# Minibinder design against a bacterial DUF3368 domain-containing protein

Target sequence: MSPRLFALDQGFPQPIVQSLSEYLEDEVALRPIAAIDPRLTENMDDWQILLALHHHAEPWDGLITTDSGMLALPRELAVVLQTKLSLVVVLESGHDPVKATGILLAQISGICKRNVPNRGQIWALRTVEKRPEDPWDQLHALAERRGVERAELWEDARLSAEQLAHDPLA

Starting binder: MTKEELKLAFEMLGYKVETMEESILNEDDPEGKKEKLKDLDEKASDFLEYIKIKFRSVFLGEDGEEELEELRRRRRRRRR

All structures and binding outcomes here are predicted by modelling, not measured.

## Contacts across the three binder helices

What happens with F47→V, in binder helix 2, where phenylalanine rests against target L20, Y23 and L105?

Result: Computed binding goes down, and the variant has no reliable placement. Valine is probably too short to fill this hydrophobic patch.

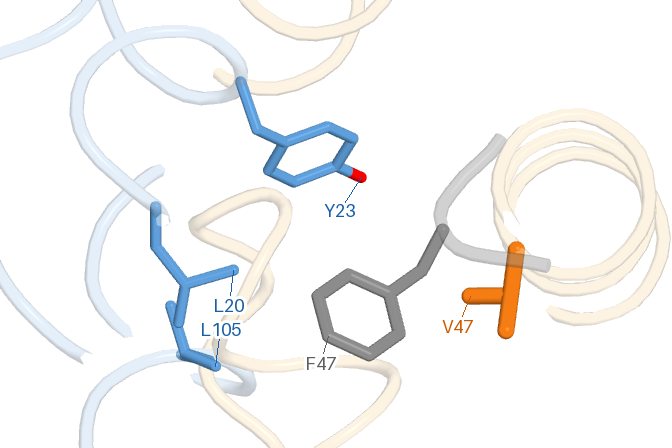
F47→V overlaid on the earlier pose, with the old side chain gray, the new one orange and target L20, Y23 and L105 blue. Each close-up shows one of several predicted models, with close polar atoms joined by dashes; the text follows the consensus of the predictions, so the two can differ.

In helix 1, binder T19 touches target A106, Q107 and T127. How does T19→I fare?

Result: Computed binding drops, leaving the pose uncertain. Isoleucine may be too bulky here.

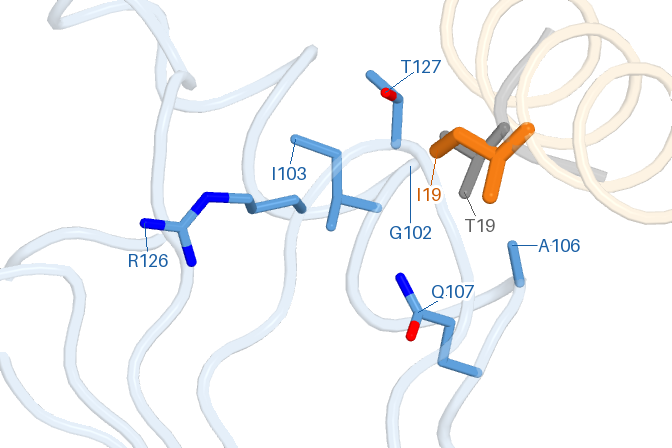
T19→I beside target A106, Q107 and T127.

What does R79→E do, reversing the charge of a helix 3 residue that lies against target E27?

Result: Computed binding is about level, so the starting design stays. The new contacts are uncertain, but this arginine seems to contribute little.

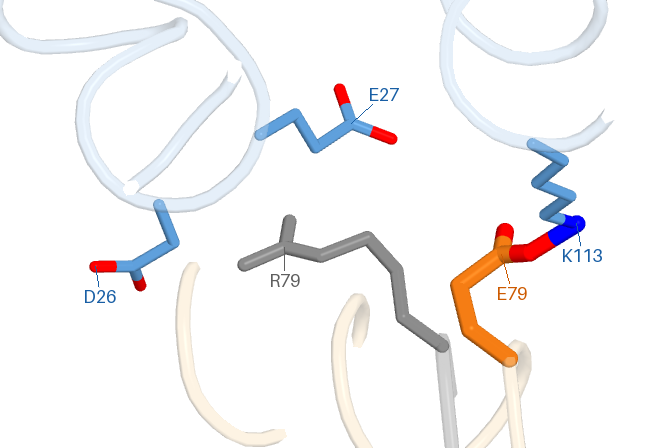
R79→E near target D26, E27 and K113.

Binder A9, in helix 1, has no consistent target contact. What follows from A9→L?

Result: Computed binding goes up, making this the best design so far. Leucine has no consistent contact either, while binder T19 loses target Q107 and binder F47 loses target L20. The contacts do not explain the gain.

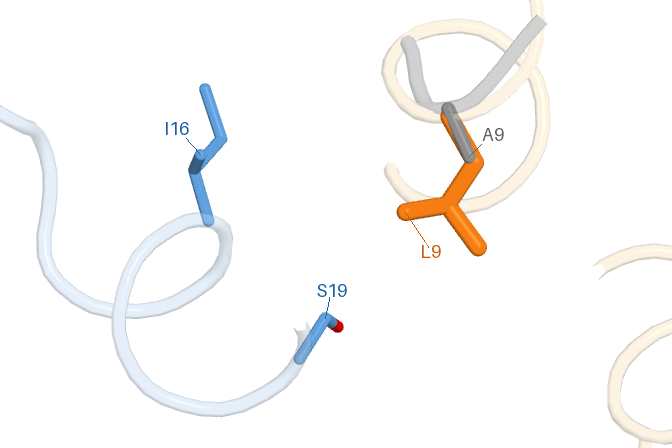
A9→L near target I16 and S19.

## Aromatic and charged side chains

With L9 carried forward, binder F47 touches target Y23 and L105. What is the effect of F47→N?

Result: Computed binding falls sharply, with no dependable pose. Like valine, the small, polar asparagine probably cannot replace a broad hydrophobic ring.

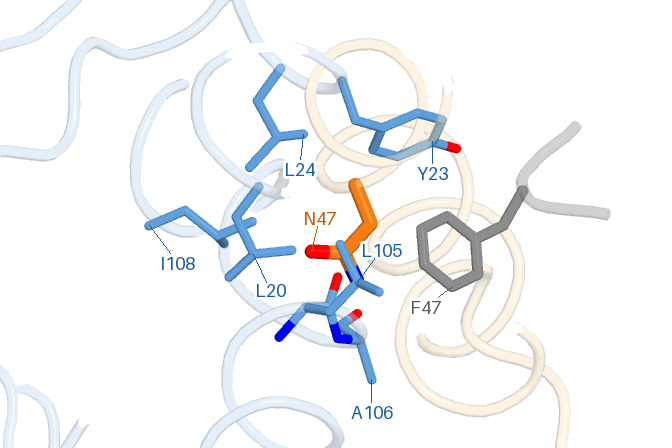
F47→N overlaid on the earlier pose, with target L20, Y23 and L105.

Binder Y15, in helix 1, hydrogen-bonds to target D96 and lies against V98 and K99. How does Y15→D compare?

Result: There is a large drop in computed binding, and the placement is unclear. Aspartate removes the ring and may be repelled by target D96.

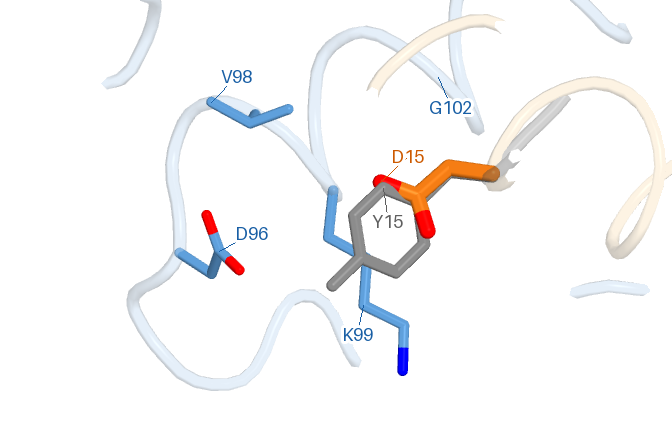
Y15→D beside target D96, V98 and K99.

What about E11→A, where the helix 1 glutamate only grazes target V98?

Result: Computed binding goes far down, and no reliable pose emerges. So faint a contact does not explain the loss.

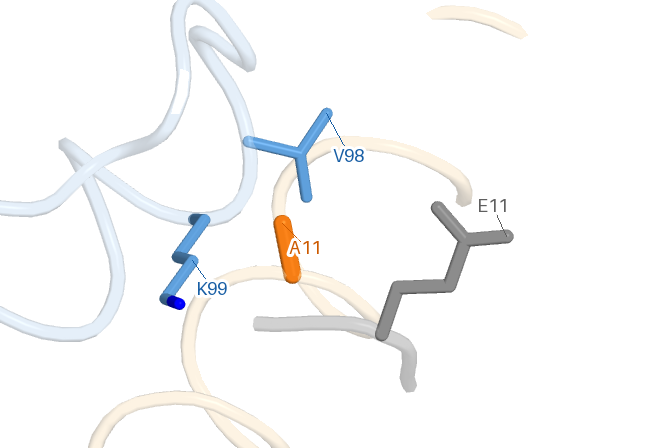
E11→A overlaid on the earlier pose, with target V98 and K99.

In helix 2, binder Y50 hydrogen-bonds to target E22 and the S19 backbone, and rests against E22 and Y23. What does Y50→L change?

Result: Computed binding drops steeply, and the binder's position is unresolved. Leucine has neither a ring nor a hydroxyl, so both packing and hydrogen bonding probably suffer.

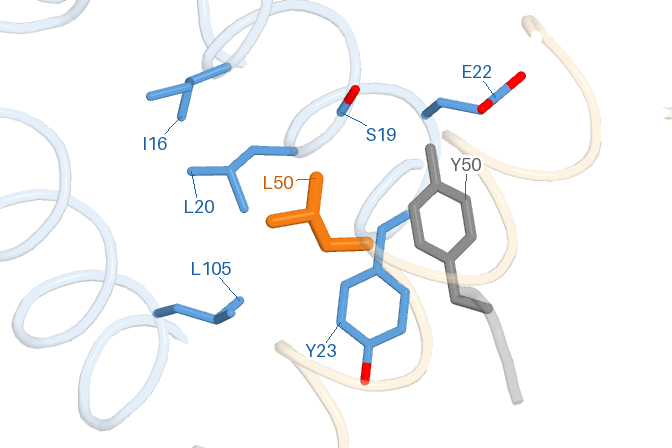
Y50→L overlaid on the earlier pose, with target S19, E22 and Y23.

Binder R75, in helix 3, leans on target Y23 and hydrogen-bonds to its backbone. What happens with R75→H?

Result: The variant is far lower in computed binding and cannot be placed with confidence. Histidine may be too short to reach that backbone.

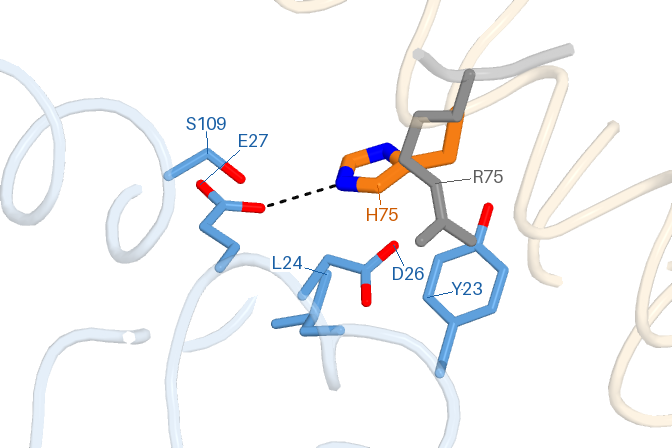
R75→H near target Y23, L24 and E27.

## The helix 1 face and the helix 3 contact with target Y23

Binder K16, in helix 1, sits against target L105 and A106. How does K16→M fare?

Result: Computed binding goes up sharply, and this becomes the best design so far. Methionine keeps both contacts and adds target G102. This nonpolar patch probably suits an uncharged residue better than lysine, whose charge is costly to bury.

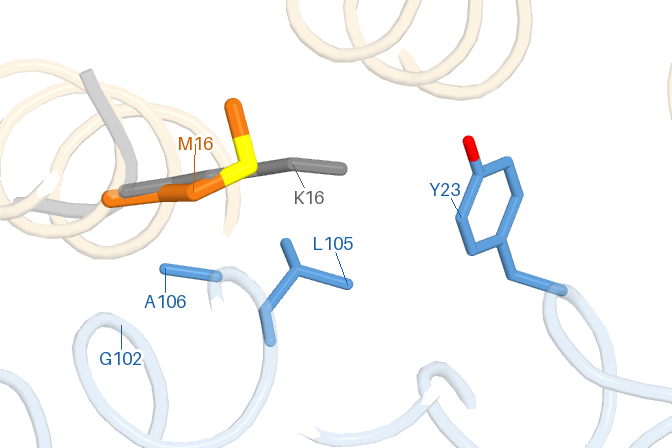
K16→M beside target G102, L105 and A106.

Further along helix 1, binder S23 touches target V128. What does S23→N do?

Result: Computed binding falls a long way. Asparagine only brushes target T127, V128 and E129. Elsewhere, binder D46 gains a hydrogen bond to target Y23, but binder Y50 loses its packing against target S19. Target E22 also loses its contact with binder L68 and its backbone hydrogen bond to binder R72. The larger side chain may shift the whole binder.

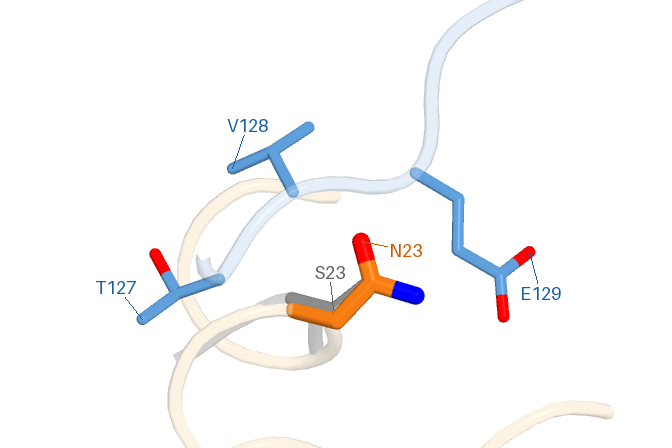
S23→N beside target T127, V128 and E129.

Binder M16 covers target G102, L105 and A106. What follows when M16→G removes its side chain?

Result: Computed binding hardly moves, and M16 stays. Glycine just skims target G102 and A106, while binder R75 gains a hydrogen bond to target Y23. This suggests that the earlier gain owes more to removing lysine than to methionine's packing.

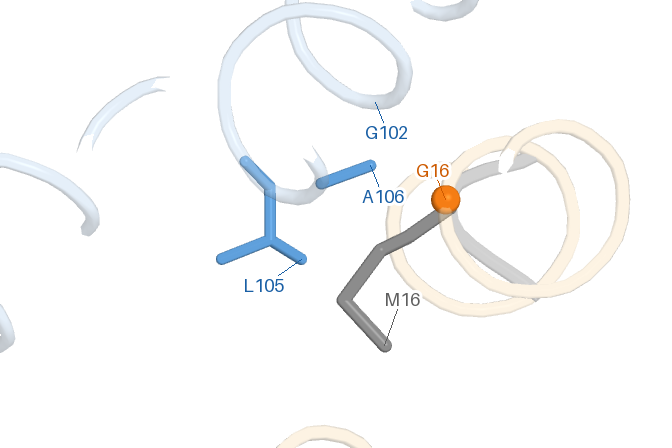
M16→G beside target G102, L105 and A106.

In helix 1, binder M12 nestles among target I16, L20, T101 and L105. What is the effect of M12→F?

Result: Computed binding goes down heavily, with no trustworthy pose. A rigid ring may not fit where flexible methionine does.

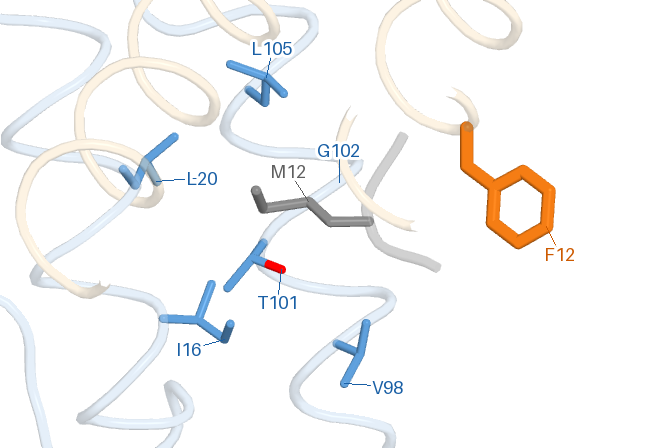
M12→F overlaid on the earlier pose, with target I16, L20, T101 and L105.

Binder R75 now forms a salt bridge with target E27, besides its packing and backbone hydrogen bond at Y23. How does R75→W compare?

Result: Computed binding goes down. Tryptophan still lies against target Y23 but makes neither polar interaction. Binder R72 trades its hydrogen bond to the target E22 backbone and its packing against E25 for a salt bridge with E22. Binder D46 gains a hydrogen bond to target Y23, and binder R76 a contact with target E25. Taken with the histidine variant, this suggests that arginine's reach and polar tip matter.

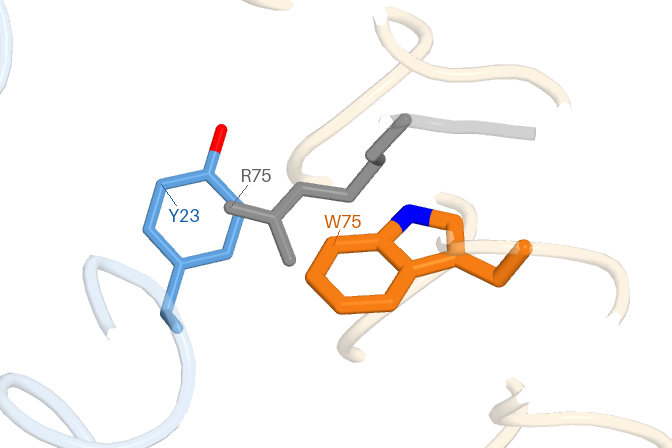
R75→W beside target Y23, with the old binder overlaid on the new pose.

What happens with S23→I, at the helix 1 serine that touches target V128?

Result: Computed binding is much lower, and the pose is uncertain. Since polar and hydrophobic replacements both fare badly, size is the likely problem.

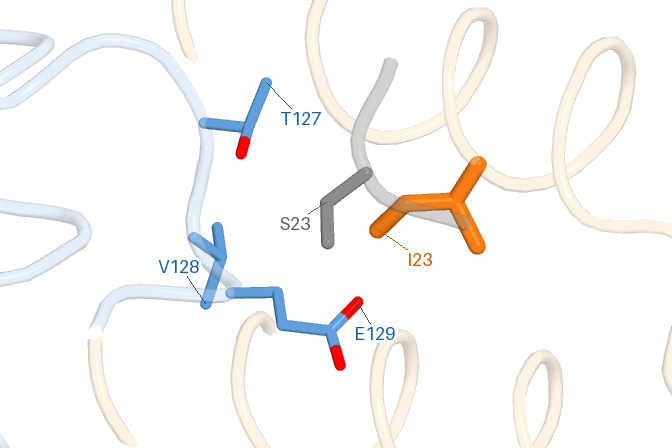
S23→I overlaid on the earlier pose, with target T127, V128 and E129.

## The middle of helix 1

What does M12→A do, shortening the binder side chain that meets target I16, L20, T101 and L105?

Result: Computed binding rises, and the variant becomes the best design so far. Alanine touches only target T101, while binder L8 gains a contact with target P15. A small residue may let the helix settle closer, which also fits the phenylalanine result.

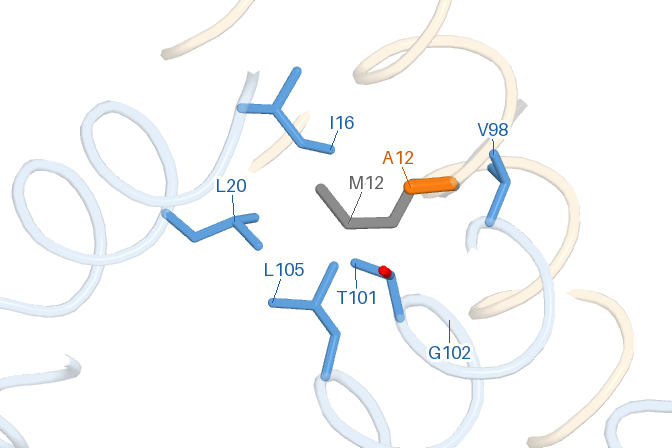
M12→A among target I16, L20, T101 and L105.

Binder T19 now contacts target I103, A106 and T127. How does T19→A fare?

Result: Computed binding is essentially unchanged, so T19 stays. Alanine still touches target I103 and T127. The position seems to tolerate a smaller residue more readily than the larger isoleucine.

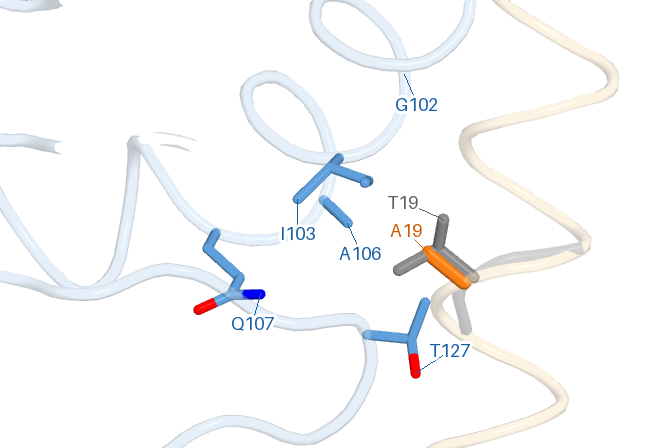
T19→A beside target I103, A106 and T127.

## What this target wants from a binder

The best design overall carries A9→L + M12→A + K16→M. Its computed binding is far above that of the start, and its interface is predicted with confidence.

Final binder: MTKEELKLLFEALGYMVETMEESILNEDDPEGKKEKLKDLDEKASDFLEYIKIKFRSVFLGEDGEEELEELRRRRRRRRR

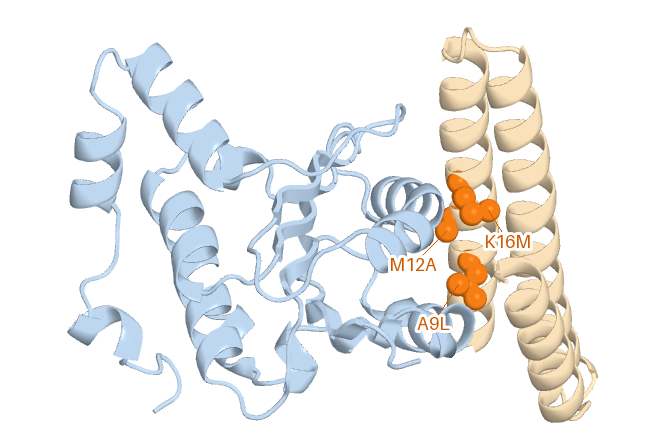
The final complex, with the target pale blue, the binder pale orange and the substituted side chains as orange spheres.

The predictions favor aromatic residues at three binder positions: F47 against target Y23 and L105, Y50 against target S19, E22 and Y23, and Y15 against target D96, V98 and K99. Both tyrosines combine packing with hydrogen bonds. Arginine is favored at binder position 75, where it reaches the target Y23 backbone and E27. Binder K54, R72 and R76 also pair with acidic target residues, though no variant tests them.

Along binder helix 1, the predictions favor small residues at 12, 19 and 23 and an uncharged one at 16. They also favor L9, which touches target I16 and S19 in the final model, and E11, for unclear reasons. They argue against replacing the three aromatics with smaller residues, putting a ring at 75, keeping lysine at 16, or adding bulk at 12, 19 or 23.